Reading a nanobody interface on a DUF3303 protein

The target is a DUF3303 domain-containing protein. The nanobody meets it where a helix runs into a loop, beside a stretch of beta strand.

Target sequence: MLFMVIEHFRGGNPLPVYNRFRSQGRLAPEGLTYVSSWVSEDLTTCYQVMETKERKLLDEWIANWNDVVDFEVVPVITSAEASSKVFRNGSE

Starting nanobody: EVQLVESGGGLVQPGRSLTLSCAASGFIDDYDYIGWYRQAPGKQRELVAAIDRGGPDYADSVKGRFTISRDNAKNSIYLQMNSLRPEDTALYYCAALSFGKPRDYWGQGTQVTVSS

Here is the predicted structure of the unmutated complex.
Amino acid sequence: MLFMVIEHFRGGNPLPVYNRFRSQGRLAPEGLTYVSSWVSEDLTTCYQVMETKERKLLDEWIANWNDVVDFEVVPVITSAEASSKVFRNGSE
Amino acid sequence: EVQLVESGGGLVQPGRSLTLSCAASGFIDDYDYIGWYRQAPGKQRELVAAIDRGGPDYADSVKGRFTISRDNAKNSIYLQMNSLRPEDTALYYCAALSFGKPRDYWGQGTQVTVSS
Repeated sequence: MLFMVIEHFRGGNPLPVYNRFRSQGRLAPEGLTYVSSWVSEDLTTCYQVMETKERKLLDEWIANWNDVVDFEVVPVITSAEASSKVFRNGSE
Repeated sequence: EVQLVESGGGLVQPGRSLTLSCAASGFIDDYDYIGWYRQAPGKQRELVAAIDRGGPDYADSVKGRFTISRDNAKNSIYLQMNSLRPEDTALYYCAALSFGKPRDYWGQGTQVTVSS
């Protein structure tokens, strides 16, 4: 399962997040994998793709950061998967 | 895939020196933070010394006493610990951390005990 995780740094401040990462790493539980991320040019928001077999692992990870980040979580699929589903489902 | 193996820990008297070694297998050159972390009993893991793109960075408690170095030919990271104190007693971990990599890598740790 893939998730787009939208991270809004609280108060628009990335420093608490980057400082914690430097000191403790990502704090991701076993079975939750970072795929890729992009940060807005104003350094206020991170758009991050995560992969896991169990949604609860995502919640465990979020709990380690919820004091410095406001999260939005969107289940996603690849564009190739979406194309296949659209044409397969649209015929009915 | 990265593996990190620490060595060089032990029991030493206050004021003595130790050198910790971390042998890395796999490519670590593009990691954001490569270095040494420690965890004392009942405490959170803390940064001791790391090498980033701007050079070495040290915790305030070890500045002037500890030196981090890297040997790219041996794919190894070293921590020279001088003037050891009882409060340096901890399990010392080698780590490679990056925002842009799928996983953080941590060694198993090597114990350093400083006591009379």

The target's helix supplies Tyr18 and Phe21 through Gln24, its loop Gly25 through Leu27, and its strand Thr33, Tyr34 and Ser37. Numbering runs sequentially along each chain, without an antibody scheme. Every structure and outcome here is computed rather than measured. Each mutant is built on, and compared with, the best design so far, called the template.

I need a binder at least as good as the template. Does Leu97Gln clear that bar?

Prediction: No, it falls far short. Leu97, in the binder's CDR3 loop, rests against the target's Phe21 and Gly25. With glutamine there is no reliable pose, perhaps because a polar amide suits this nonpolar patch poorly.

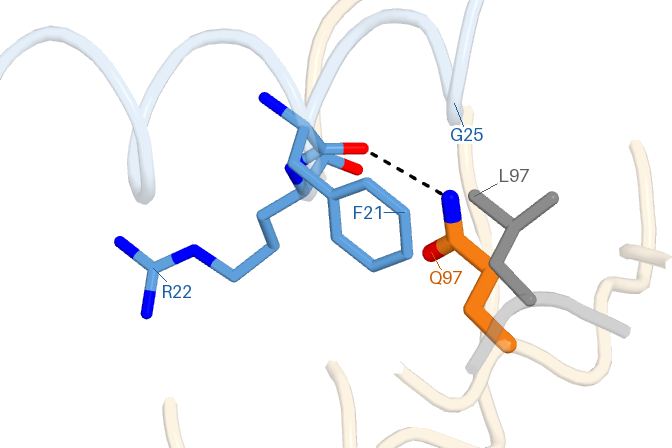
Leu97Gln with target Phe21, Arg22 and Gly25, showing the old side chain in gray, the new one in orange and target residues in blue. Each close-up shows one of several predicted models, with close polar atoms joined by dashes; the discussion ignores those that don't recur across predictions.

How would you describe the impact of Asp104Leu on binding?

Prediction: Strongly negative, most likely. CDR3's Asp104 lies against target Gly25 and Arg26 and hydrogen bonds to the Arg26 backbone. A leucine side chain cannot make that bond, which may be why the mutant cannot be placed with confidence.

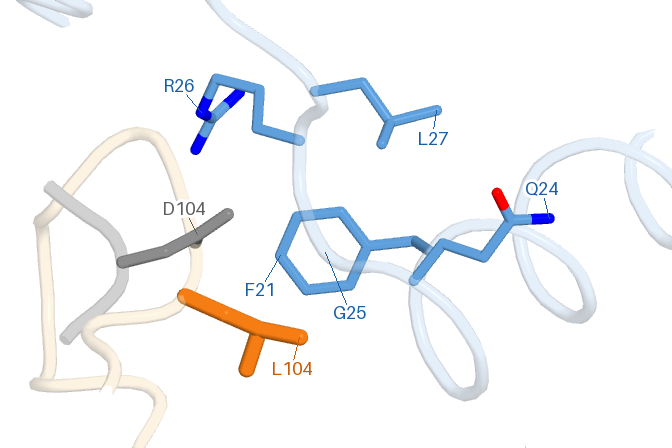
Asp104Leu, laid onto the earlier design's pose, with target Phe21, Gln24, Gly25, Arg26 and Leu27.

How would you characterise the impact of Pro102Ile on the bound state?

Prediction: It is greatly destabilised. Pro102 in CDR3 only grazes target Thr33 and Tyr34, yet isoleucine leaves the pose uncertain. Such light contact explains little, though proline's ring may help hold the loop in shape.

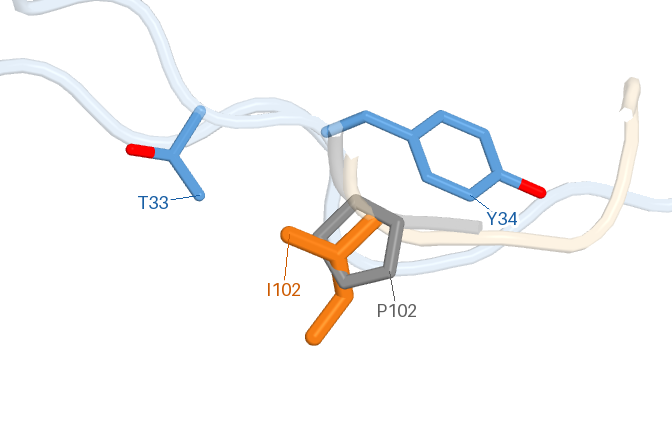
Pro102Ile beside target Thr33 and Tyr34.

Does Ser98Phe/Phe99Val at least match the template?

Prediction: No, it ranks far below. Both CDR3 residues make backbone hydrogen bonds to target Arg26, and Phe99 also bonds to target Tyr34 and packs against Tyr18 and Phe21. The mutant has no dependable pose. Crowding at 98 or lost aromatic packing at 99 could be responsible, but the effects cannot be separated.

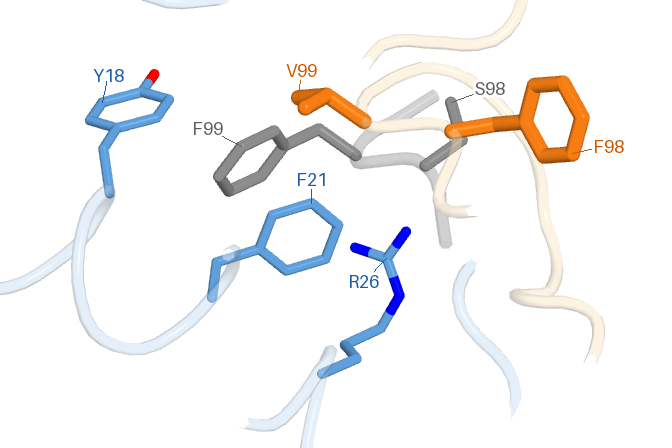
Ser98Phe/Phe99Val with target Tyr18, Phe21 and Arg26.

What is the impact of Tyr33Asp on binding?

Prediction: Very negative, most likely. The binder's Tyr33, in CDR1, leans on Phe21 and Arg22 of the target helix. Aspartate yields no trustworthy pose, suggesting that a negative charge near the arginine cannot replace a broad ring.

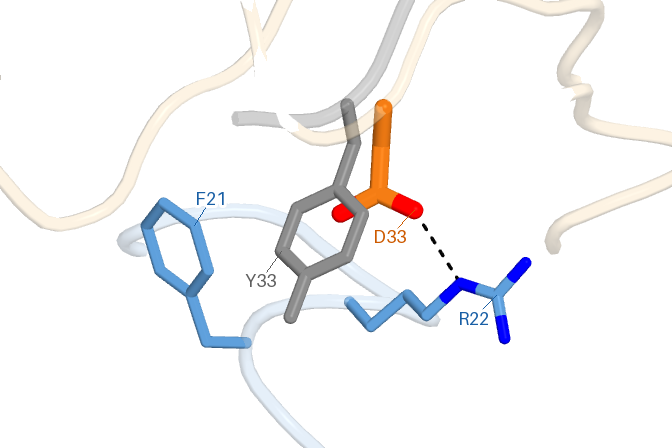
Tyr33Asp with target Phe21 and Arg22.

What does Lys101Trp do to the bound state?

Prediction: It destabilises it. CDR3's Lys101 merely brushes target Arg26 and Tyr34, and with tryptophan the binder's placement becomes unclear. The contacts offer no clear cause, although a bulky ring may sit badly where a flexible, charged chain fits.

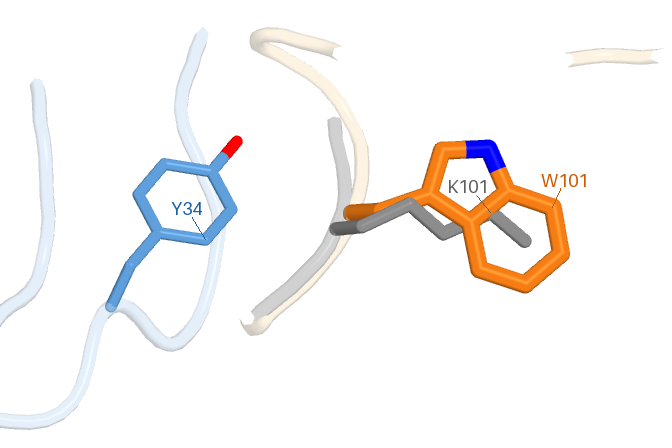
Lys101Trp near target Tyr34.

Is Pro102Thr/Arg103Asn at least as good as the template?

Prediction: No, it falls short. These CDR3 edits remove the proline beside the target strand and the arginine that forms a salt bridge with target Glu30. No convincing pose emerges, and either loss could contribute.

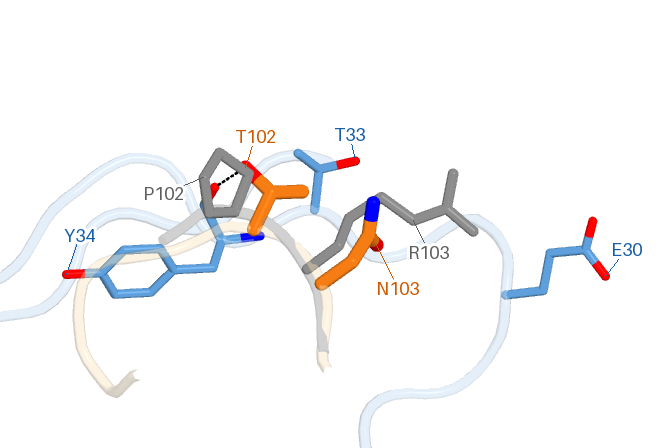
Pro102Thr/Arg103Asn with target Glu30, Thr33 and Tyr34.

How would you describe the effect of Ser98Gly on binding?

Prediction: Positive, most likely, and the edit joins the template. The binder's Ser98 makes a backbone hydrogen bond to target Arg26, whereas glycine here only skims target Phe21 and Arg26. The contacts do not explain the gain. Having no side chain may let CDR3 settle more comfortably.

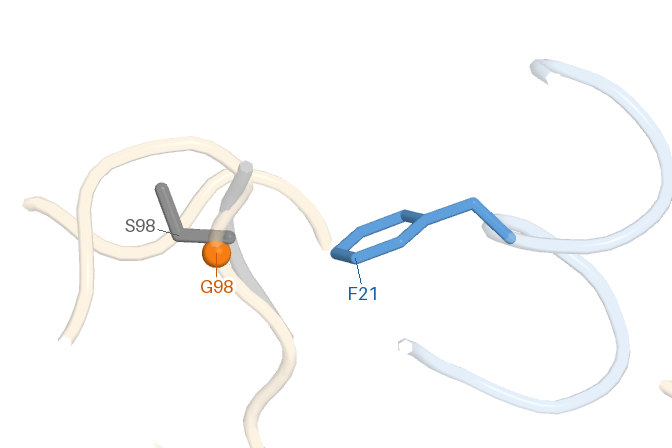
Ser98Gly next to target Phe21.

How does Asp104Gln affect the bound state?

Prediction: It is heavily destabilised. The template's Asp104 still touches target Gly25 and bonds to the Arg26 backbone, while glutamine gives no reliable pose. Glutamine can hydrogen bond but is longer and neutral, so polarity alone seems insufficient.

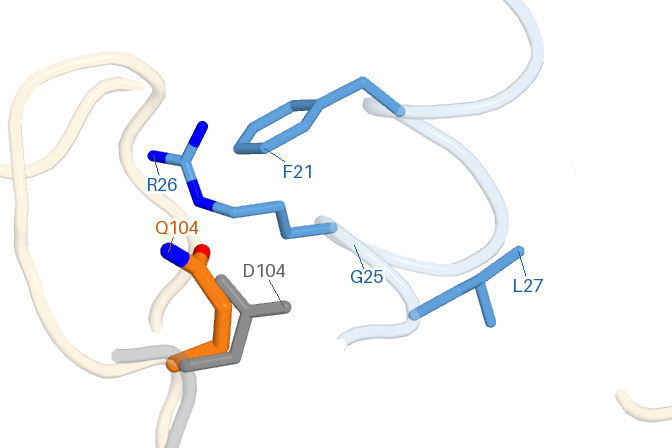
Asp104Gln with target Phe21, Gly25, Arg26 and Leu27.

With the template as the bar, does Gly100Asp clear it?

Prediction: Yes, and surpasses it. CDR3's Gly100 has only glancing contact with target Arg26 and Tyr34. Aspartate forms a hydrogen bond to that tyrosine, plausibly fastening the loop to the target strand. The template now carries Ser98Gly/Gly100Asp.

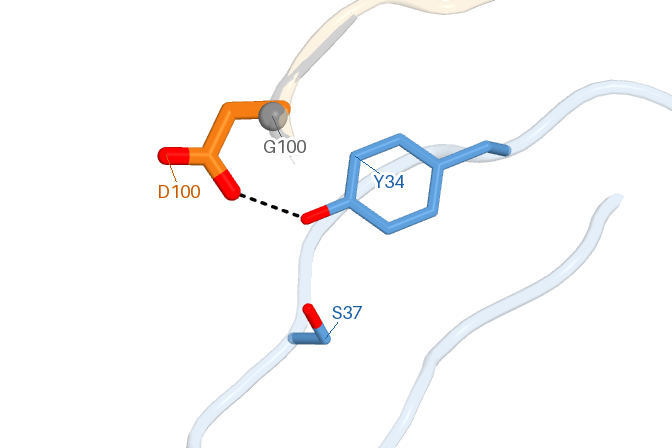
Gly100Asp with target Tyr34 and Ser37.

What effect does Tyr33Thr have on binding?

Prediction: A large negative one, most likely. Where the binder's tyrosine covers target Phe21 and Arg22, threonine hardly reaches Arg22. Binder Asp100 and the Pro102 backbone also lose their hydrogen bonds to target Tyr34, so the disturbance appears to spread to CDR3. A new salt bridge from binder Asp52 to target Arg22 does not compensate.

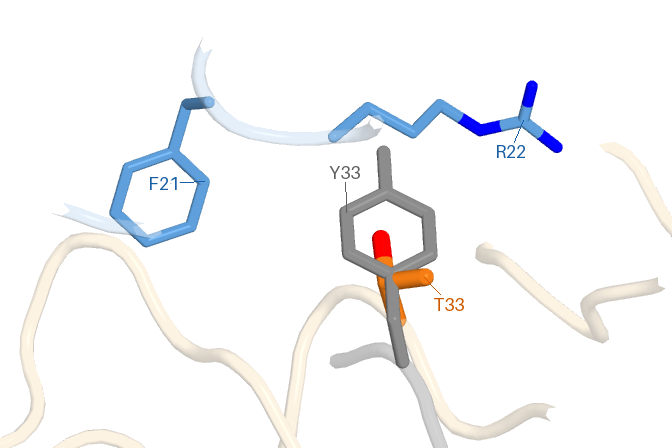
Tyr33Thr with target Phe21 and Arg22.

How would you characterise the bound state with Phe99Tyr/Asp104Glu?

Prediction: It is destabilised. Binder Tyr99 keeps the packing against target Tyr18 and Phe21, Glu104 lies against target Gly25 and now Arg26, and both positions keep their hydrogen bonds to Arg26. However, the backbone bond between binder Pro102 and target Tyr34 disappears. Either larger side chain might be nudging CDR3 out of line.

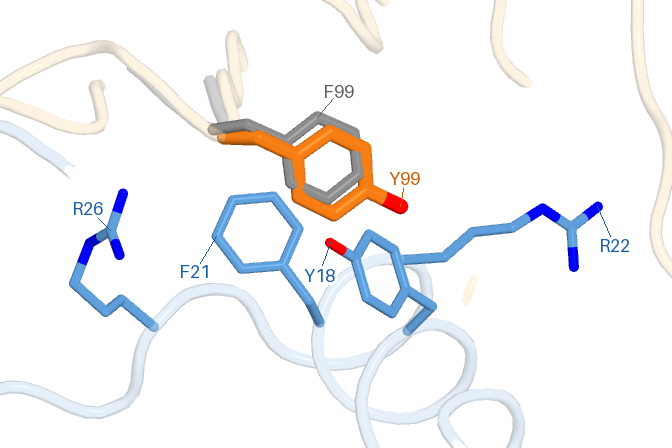
The Phe99Tyr edit with target Tyr18, Phe21, Arg22 and Arg26.

Does Tyr33Leu measure up to the template?

Prediction: No, it misses by a wide margin. Leucine keeps CDR1's packing against target Arg22 but loses Phe21. Hydrophobicity alone seems inadequate without the reach and flat face of a ring.

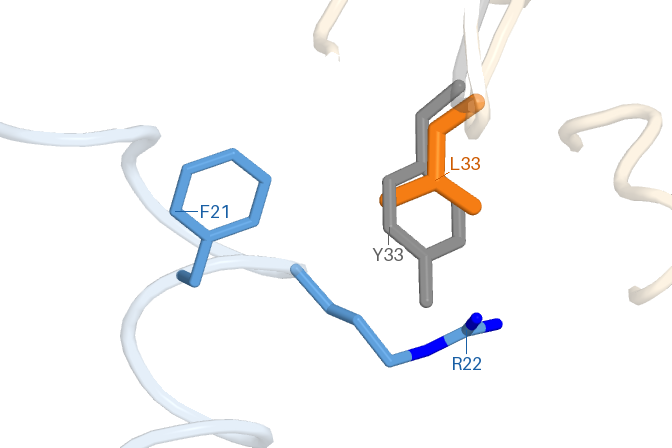
Tyr33Leu with target Phe21 and Arg22.

How would you describe the impact of Tyr33Ser on binding?

Prediction: Strongly negative, most likely. Serine loses target Phe21 and scarcely meets Arg22. As with threonine, binder Asp52 gains a salt bridge to that arginine while Asp100 and Pro102 lose their bonds to target Tyr34. The repeated pattern suggests that the CDR1 ring helps seat the whole nanobody.

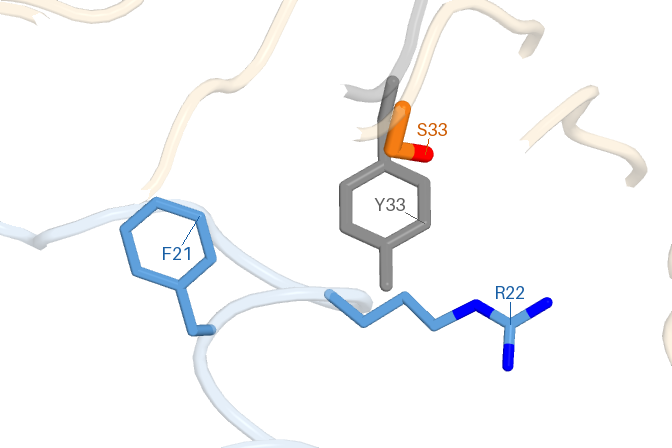
Tyr33Ser with target Phe21 and Arg22.

What does Asp52Phe/Gly55Arg do to the bound state?

Prediction: It stabilises it, and both edits enter the template. Neither CDR2 position holds a steady contact with the target before or after, so contacts cannot account for the result. The pair makes the binder more positive and may alter the loop's shape, but neither edit can be credited alone.

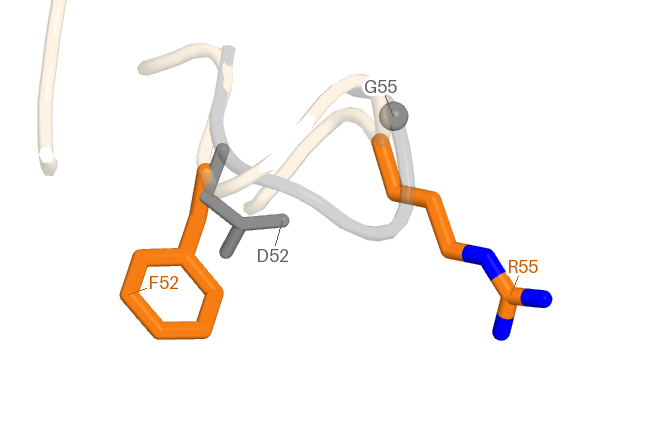
Asp52Phe/Gly55Arg, with no target residue close enough to draw.

I still need a binder as good as the template. Does Tyr58Asp qualify?

Prediction: Yes, it roughly matches it, though the edit is not carried forward. Tyrosine and aspartate at this CDR2 position both just graze target Arg22, which fits a peripheral role. Binder Trp106 gains packing against target Gln24, with no evident net benefit.

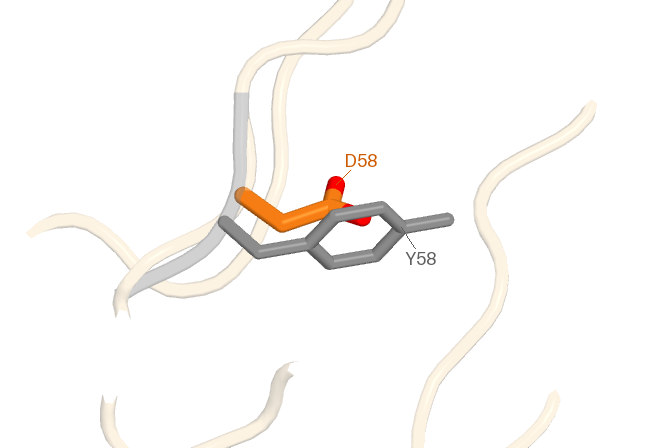
Tyr58Asp, with no target residue near enough to show.

What is the impact of Arg103Pro on binding?

Prediction: Very negative, most likely. In this template CDR3's Arg103 has no lasting target contact, and neither does the proline. Its neighbour Pro102, however, trades a backbone hydrogen bond with target Tyr34 for simple packing. Consecutive prolines may bend the loop away from the geometry that bond needs.

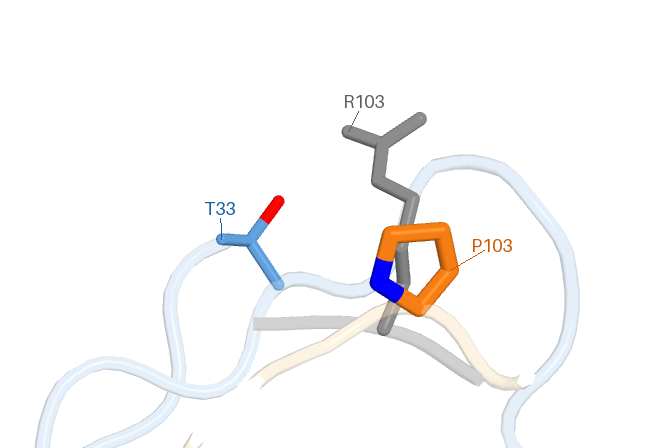
Arg103Pro near target Thr33.

The best design in the series carries Asp52Phe/Gly55Arg/Ser98Gly/Gly100Asp. It ranks far above the start, and its interface is predicted with confidence.

Final nanobody: EVQLVESGGGLVQPGRSLTLSCAASGFIDDYDYIGWYRQAPGKQRELVAAIFRGRPDYADSVKGRFTISRDNAKNSIYLQMNSLRPEDTALYYCAALGFDKPRDYWGQGTQVTVSS

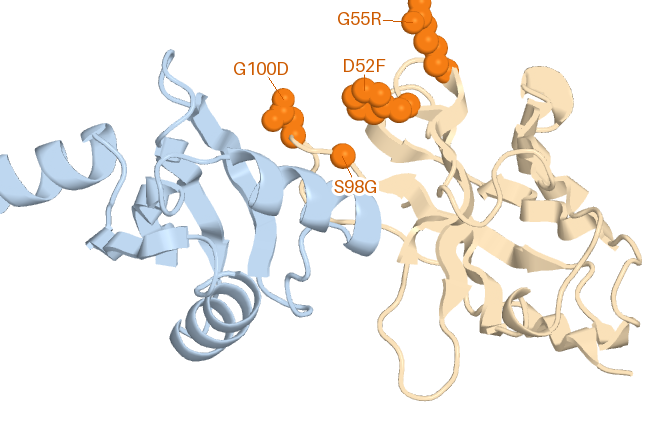
The whole final complex, with the target in pale blue, the binder in pale orange and side chains that differ from the start as orange spheres.

So what does this target want? Against its helix, the predictions favor aromatic and nonpolar side chains: binder Tyr33 on target Phe21 and Arg22, Leu97 on Phe21 and the adjoining Gly25, and Phe99 on Tyr18 and Phe21. Target Arg22 also receives a salt bridge from binder Asp57, packing from Leu47 and a hydrogen bond to its backbone from Tyr37, though no mutant tests these positions.

Along the target's loop and strand, the predictions favor short acidic side chains and a well-placed CDR3 backbone. Binder Asp104 bonds to the backbone of target Arg26, while Asp100 and the Pro102 backbone bond to target Tyr34. Glycine is preferred at binder position 98, where it makes a backbone bond to target Arg26 in the final model. Binder Phe52 and Arg55 are favored as a pair, without steady target contact.

The predictions argue against small or aliphatic replacements for the binder's Tyr33, glutamine at 97, tryptophan at 101, replacing Pro102, proline at 103 and neutral side chains at 104. Even CDR3 residues that hardly touch the target deserve care, since they may position the ones that do.